# Side-chain replacements in a minibinder for a Streptomyces DUF5133 protein

The target is a DUF5133 domain-containing protein from Streptomyces.

Target sequence: MLMAHPAVLEELLRRYEELRSRYSGGDEGLARSLEDVTYTLCVSTGTRDIAAALVVAREQLRRSVPRGKAPASASVPA

Starting minibinder sequence: SPAVDHLLWAAKTFKRRMEEGPSAILILTFYAIEAMYADIMENVKLTPGDKKTMEEIKKLIDETRKLIEAAIAAAN

A model of the two together, with the target as the first chain:
């Protein structure tokens, strides 16, 4: 699925976090953008609300990340 | 099918949001919905109920394409 690619999910999460922070700071002009990114995260993650979308997106990134993130077992000291 | 049910929700919600006004993010979301539709049609075995739902989704996609086109025309 096009919107589930790890790089796209990562960008959507970054944008969501930025917009949420700025919206909470009182920039009312961001409400629509925040709603649209929220909805798009829901579409991309197979969910119906933002809390579920964030959980699924972060889990999907953890599973899909080849970017040098090691599984927990790989971080065990020798 | 959970994928078919999810896409129906996505297409219905998209229509409502486009009625509130277009945005660059929503245009990208529309293309994602079209891609999901094509993927399901190509790769998912559809029950008769799923086929009826996909027909409704196609109608919603076609309607919202018209909304996108009308909004672009009105902005020019």
């Amino acid at each position: 699925m096009l919107m589930a690619h790890p790089a796209v999910l990562e960008e959507l999460l970054r944008r969501y976090e930025e917009l949420r922070s700025r919206y909470s700071g009182g920039d009312e002009g961001l409400a629509r953008s925040l709603e649209d990114v929220t909805y798009t995260l829901c579409v991309s993650t197979g969910t119906r609300d933002i809390a579920a979308a964030l959980v699924v997106a972060r889990e999907q990134l953890r599973r899909s990340v080849p970017r040098g993130k090691a599984p927990a077992s790989a971080s065990v000291p020798a | 099918s959970p994928a078919v049910d999810h896409l129906l929700w996505a297409a219905k919600t998209f229509k409502r949001r486009m009625e509130e006004g277009p945005s660059a993010i929503l245009i990208l979301t529309f293309y994602a919905i079209e891609a999901m539709y094509a993927d399901i049609m190509e790769n998912v075995k559809l029950t008769p109920g799923d086929k009826k739902t996909m027909e409704e989704i196609k109608k919603l996609i076609d309607e919202t394409r018209k909304l996108i086109e009308a909004a672009i025309a009105a902005a020019n």

All structures and outcomes here are computed, not measured, with each predicted complex judged at its binding interface.

## The helices around target Y39

What happens when the starting binder takes the replacements F14->P and L26->A?

Prediction: This variant is expected to bind more weakly. Binder L26, on helix 2, rests against target D36 and Y39, whereas the short alanine keeps no lasting contact. On helix 1, proline still touches target Y39 but loses the backbone hydrogen bond that F14 makes with it, and may also strain the helix. The starting design remains the parent sequence, the best so far and the basis for the next variant.

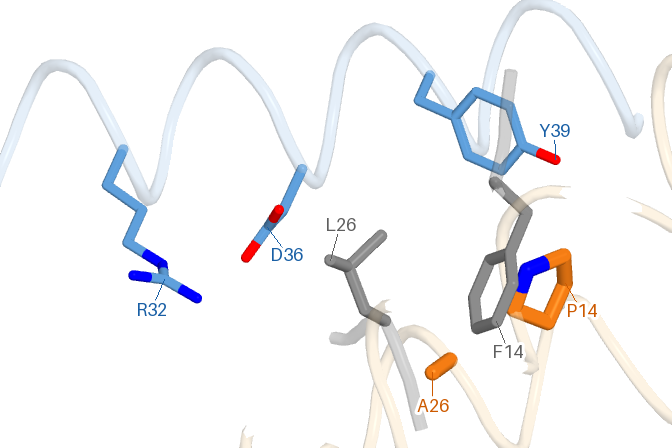
Binder L26->A and F14->P near target R32, D36 and Y39, with old side chains gray, new ones orange and target residues blue. The close-ups each come from a single predicted structure, whose polar contacts are dashed; the description keeps to bonds found in a majority of the models.

How does the binder fare with E20->L, L26->Q and I33->T?

Prediction: Predicted affinity falls sharply. In the parent sequence, binder E20 has a backbone hydrogen bond with target R32, L26 lies against target D36 and Y39, and I33 grazes that tyrosine. The variant cannot be placed reliably, so its contacts are unknown. Making two hydrophobic positions on helix 2 polar may spoil the surface that receives the ring.

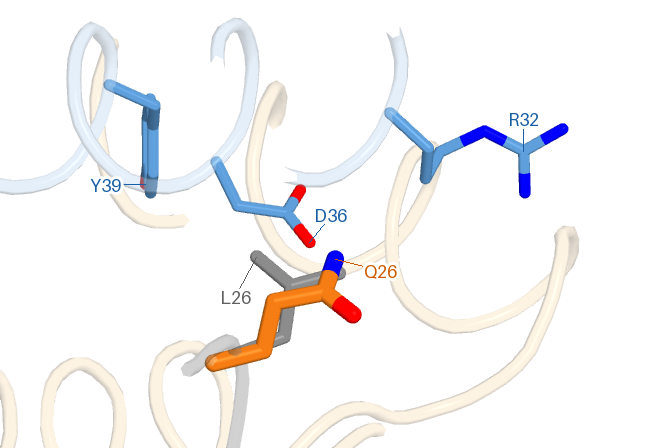
Binder L26->Q beside target R32, D36 and Y39.

What do L26->Y, T29->Q and I33->Y do together?

Prediction: They are predicted to weaken binding greatly. All three original side chains lie near target Y39, and binder T29 also hydrogen-bonds to target T40. No dependable arrangement emerges for the variant. Each replacement is larger, so crowding along this face of helix 2 is a plausible cause.

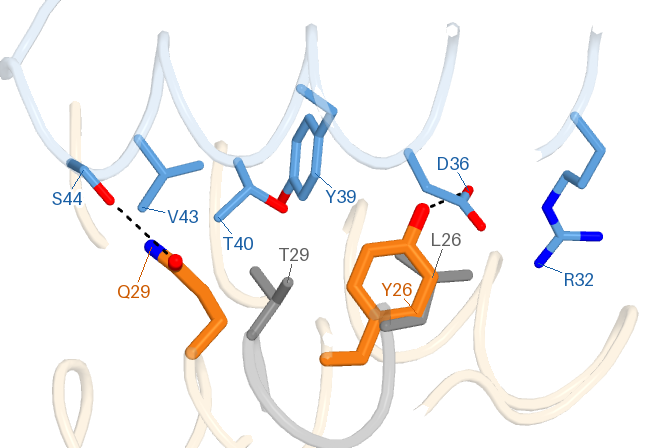
Binder L26->Y and T29->Q with target D36, Y39, T40 and V43.

On helix 1, what is the effect of W9->F with T13->M?

Prediction: The pair is expected to hurt. Binder W9 spreads across target Y39, C42, V43 and R48, while the smaller phenylalanine holds none of them steadily. Methionine touches target Y39 as T13 does, but binder R17 and L26 lose their packing against that ring. A new contact between binder I25 and target R15 apparently does not compensate.

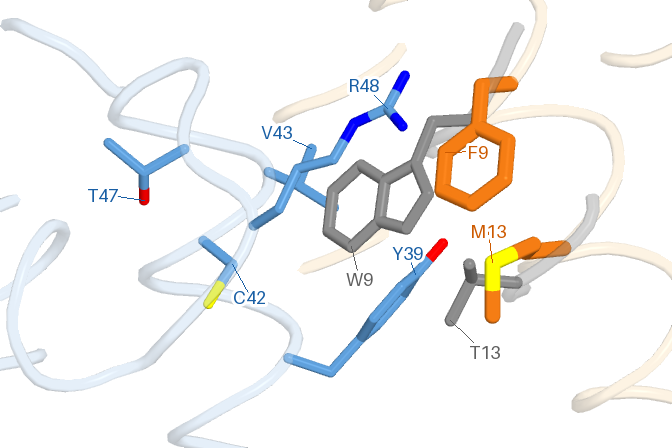
Binder W9->F and T13->M near target Y39, C42, V43 and R48.

How does a variant with R17->E and I33->G compare?

Prediction: It is far inferior by the score. Binder R17 forms a salt bridge with target E35, leans on target Y39 and has a backbone hydrogen bond with target R32. Glutamate could repel the acidic partner, and glycine could loosen helix 2. Both ideas are inferences, since the variant's position on the target is uncertain.

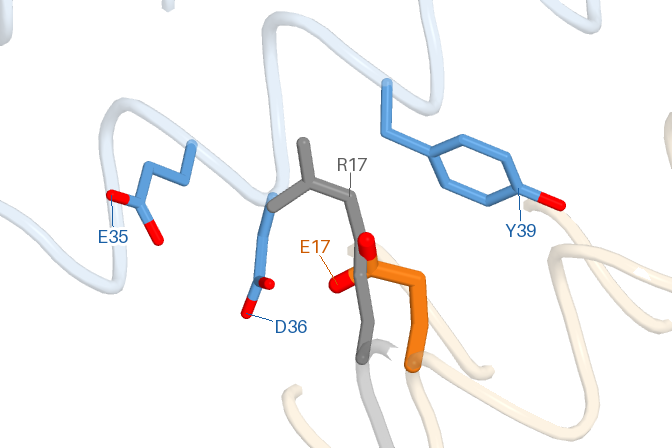
Binder R17->E with target E35, D36 and Y39.

What follows from combining W9->Y, R17->V and T29->D?

Prediction: Predicted affinity decreases steeply, and the complex has no trustworthy geometry. The replacements remove the tryptophan that reaches target C42 and R48, the charge that pairs with target E35, and the threonine that bonds to target T40. All three also border target Y39, and their effects cannot be separated.

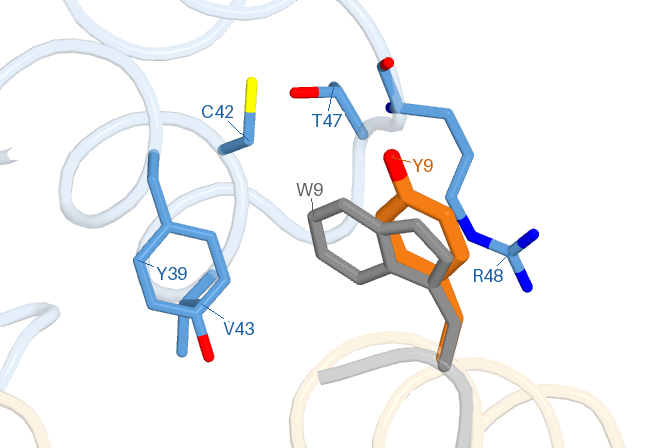
Binder W9->Y, with the variant laid onto the parent sequence's pose, near target Y39, C42, V43 and R48.

## Target V43 and its surroundings

What do T29->A and M36->Q do on helix 2?

Prediction: They are predicted to strengthen binding greatly. Binder A29 gives up threonine's hydrogen bond to target T40 and fits against both Y39 and T40 of the target. Binder Q36 exchanges methionine's packing on target V43 for a hydrogen bond to that residue's backbone. Meanwhile, binder H6 moves its hydrogen bond from the backbone of target V43 to that of T47, binder I25 reaches target R15, and binder W9 leaves target V43.

A small side chain may let the helices sit closer while the amide satisfies an exposed backbone group, though neither replacement is tested alone. This variant becomes the parent sequence.

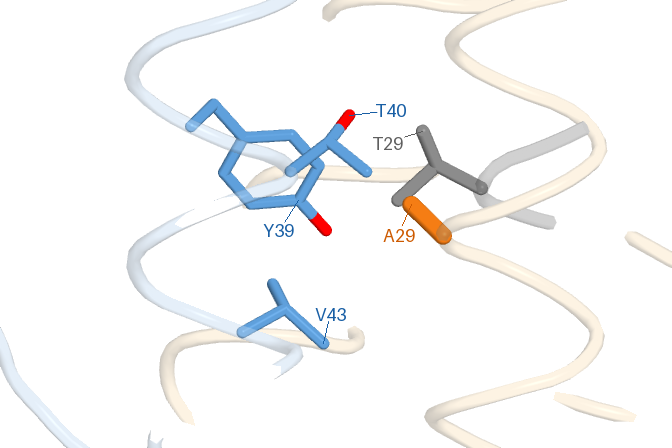
Binder T29->A beside target Y39, T40 and V43.

How does this parent sequence respond to H6->F, G21->A and K52->E?

Prediction: Predicted affinity is essentially unchanged. Binder F6 keeps histidine's packing against target V43, G46, T47 and R48 and adds target M1, but lacks the hydrogen bond to T47. Binder A21 loses glycine's backbone hydrogen bond with target R32, and position 52, on helix 3, has no stable contact either way. Binder D5 and W9 also let go of target R48. Gains and losses may offset each other, and the replacements are not kept.

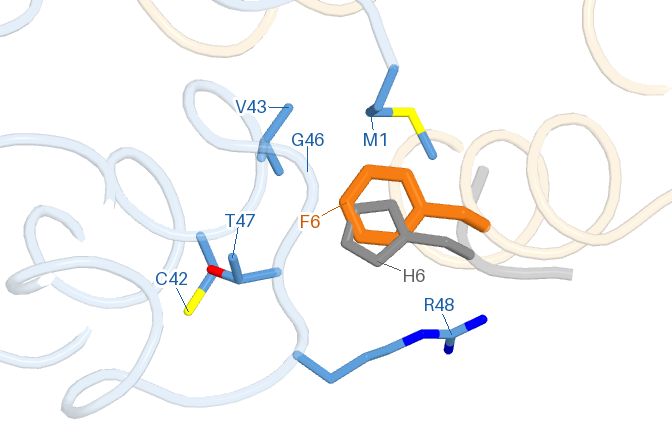
Binder H6->F among target M1, V43, G46, T47 and R48.

What is the result of D5->K, S23->Q and L26->H?

Prediction: This variant is inferior by the score. Binder H26 gains a hydrogen bond to target D36 but gives up leucine's contact with target Y39. Binder K5 lacks the backbone hydrogen bond of D5 with target R48, while position 23 only brushes target D36 in either form. The salt bridge from binder R17 to target E35 also disappears, so the new polar contact seems a poor trade.

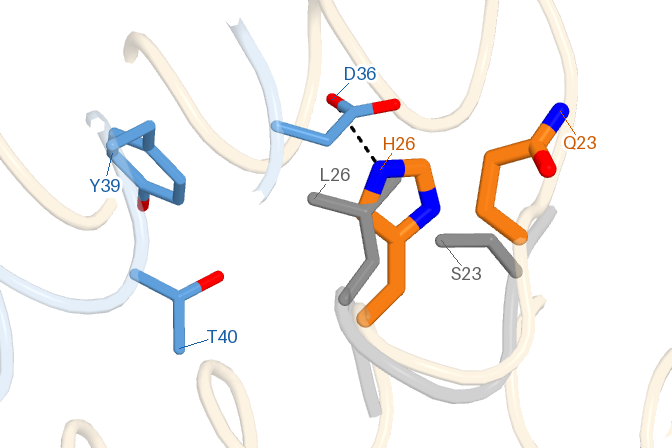
Binder L26->H and S23->Q near target D36, Y39 and T40.

Where do D5->I, A10->Y and I33->H leave the binder?

Prediction: They are expected to hurt badly. In the parent sequence, binder A10 sits against target V43 and has a backbone hydrogen bond with target Y39. Binder I33 lightly touches both, and binder D5 bonds to target R48. The variant has no reliable placement, but a tyrosine ring may simply not fit the space that alanine occupies.

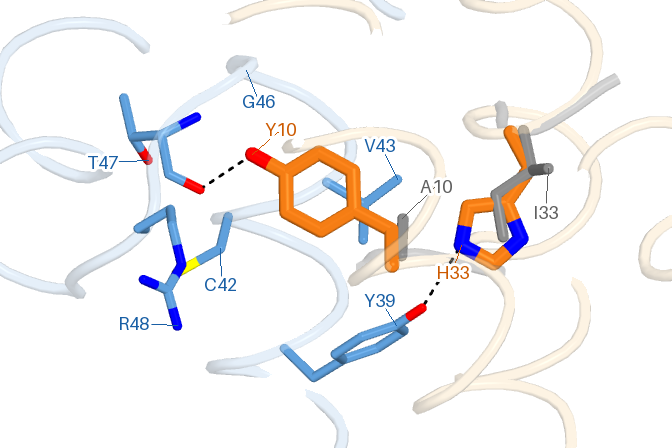
Binder A10->Y and I33->H with target Y39, C42, V43 and R48.

What if the binder carries W9->E and A35->M?

Prediction: Predicted affinity falls a long way. Tryptophan's packing against target Y39, C42 and R48 shrinks to a glancing contact with R48, despite glutamate's complementary charge. Binder M35 reaches target L2 and M3, where alanine has no regular partner, but backbone hydrogen bonds with target R32 and R48 are lost. Position 9 seems to need a broad surface more than a charge.

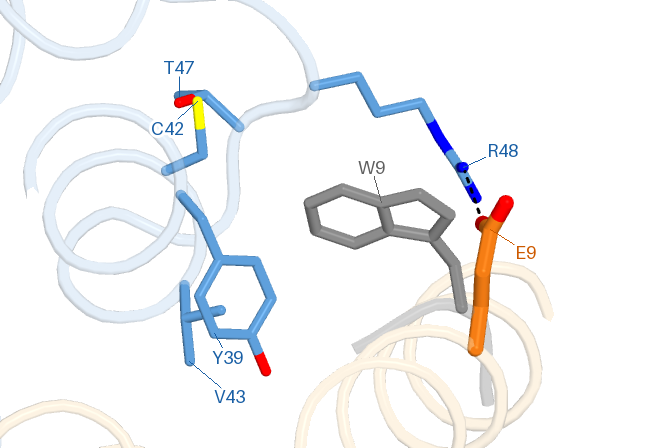
Binder W9->E near target Y39, C42, V43 and R48.

How do the binder replacements Q36->V and D39->E perform?

Prediction: They are predicted to weaken binding. Valine's side chain cannot make glutamine's hydrogen bond to the backbone of target V43, and it only skims target L2. Binder position 39 touches target L2 with either acid. The missing hydrogen bond is a likely contributor, although binder R17 also loses its salt bridge with target E35.

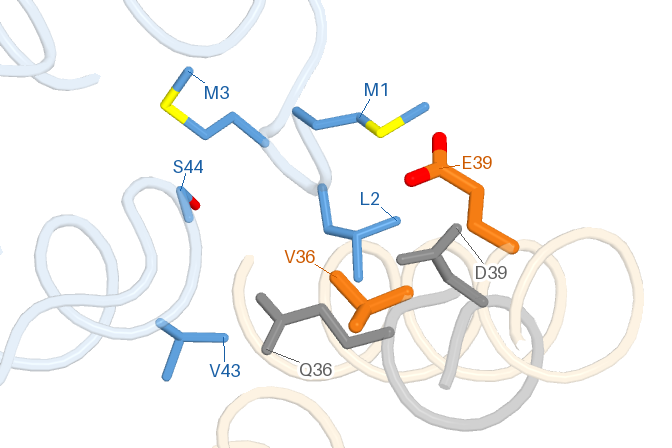
Binder Q36->V and D39->E with target L2, M3, V43 and S44.

## The region around target R15 and D36

What comes of F14->L, I25->T and V44->M?

Prediction: Predicted affinity rises. Binder T25 retains isoleucine's packing against target D36, V37 and T40, turns the contact with target R15 into a hydrogen bond, and adds a backbone hydrogen bond with T40. Binder L14 preserves phenylalanine's interactions with target Y39, and loop position 44 still has no lasting contact. Binder I33 now settles against target V43, while binder E20 loses its bond with target R32.

Threonine's mix of hydroxyl and methyl groups plausibly suits this partly polar patch, but its contribution is not isolated. All three replacements pass into the parent sequence.

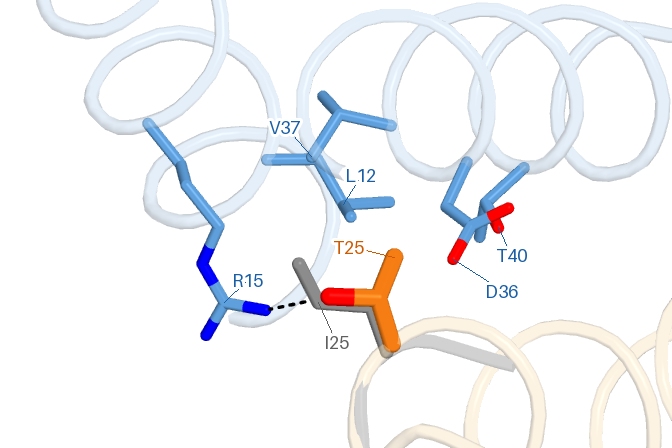
Binder I25->T among target L12, R15, D36, V37 and T40.

From there, what do R17->M, T25->N and L26->P do?

Prediction: Predicted affinity decreases. Binder R17 now forms salt bridges with target E35 and D36, although it lies near the like charge of target R32. Methionine touches target D36 and Y39 but cannot pair with a charge. Binder N25 loses threonine's hydrogen bonds and scarcely reaches target T40. Binder P26 gives up leucine's packing and may distort helix 2.

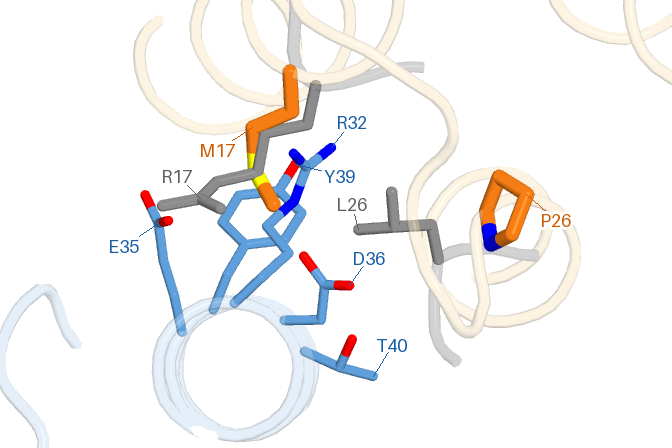
Binder R17->M and L26->P near target R32, E35, D36 and Y39.

How does W9->Q combine with L26->N?

Prediction: The combination is expected to hurt severely. Binder Q9 keeps none of tryptophan's hold on target Y39, C42 and R48. Binder N26 only brushes target R32 and D36, where leucine packs against D36 and Y39. The salt bridge to target E35 goes too. These smaller, polar amides probably leave the target's tyrosine poorly covered by both helices.

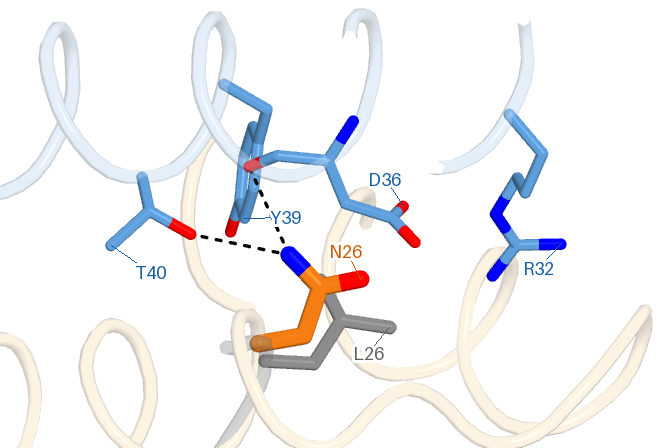
Binder L26->N beside target R32, D36, Y39 and T40.

What is the effect of L14->V, R17->A and I33->W?

Prediction: By the score, this variant is greatly inferior. In the parent sequence, binder L14 and R17 flank target Y39, and binder I33 meets target V43. No credible placement is found for the variant. Alanine cannot form arginine's salt bridges, valine may fall short of the ring, and tryptophan may crowd the interface.

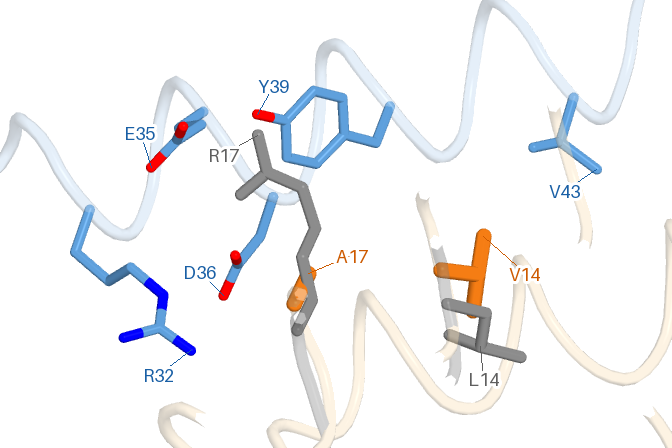
Binder R17->A and L14->V with target R32, E35, D36 and Y39.

## The whole interface

The best design overall carries F14->L, I25->T, T29->A, M36->Q and V44->M. It is predicted to bind far more strongly than the start, and its interface is modelled with confidence.

Final sequence: SPAVDHLLWAAKTLKRRMEEGPSATLILAFYAIEAQYADIMENMKLTPGDKKTMEEIKKLIDETRKLIEAAIAAAN

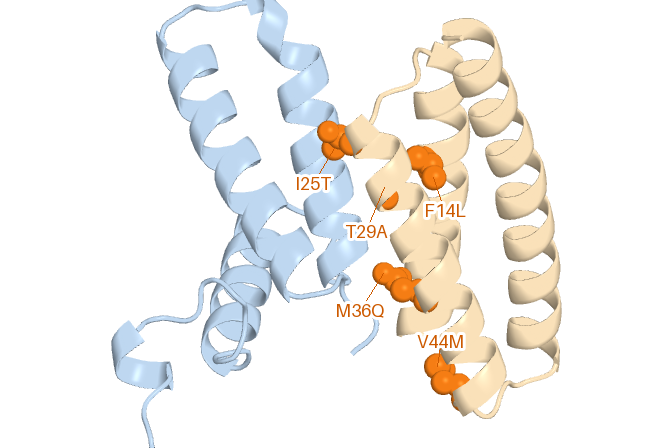
The final complex, with the target pale blue, the binder pale orange and side chains that differ from the start as orange spheres.

The predictions favor a binder that surrounds target Y39 from two helices, using W9, T13, L14, R17, L26 and A29. Every variant that replaces binder W9, R17 or L26 fares worse, though always alongside other replacements. This suggests a broad aromatic ring at position 9, a long, positive side chain at 17 facing target E35 and D36, and an aliphatic one at 26. Small residues appear to suit positions 10 and 29, and isoleucine suits 33.

Around that core, the favored designs place hydrogen-bonding groups: binder T25 toward target R15, and binder Q36 toward the backbone of target V43. Binder position 6 appears to accept histidine or phenylalanine against the target loop from G46 to R48. The predictions argue against proline in the contacting helices, bulky side chains at binder positions 10, 29 and 33, removing the positive charge at 17, and trading the packing at 9 or 26 for polar groups.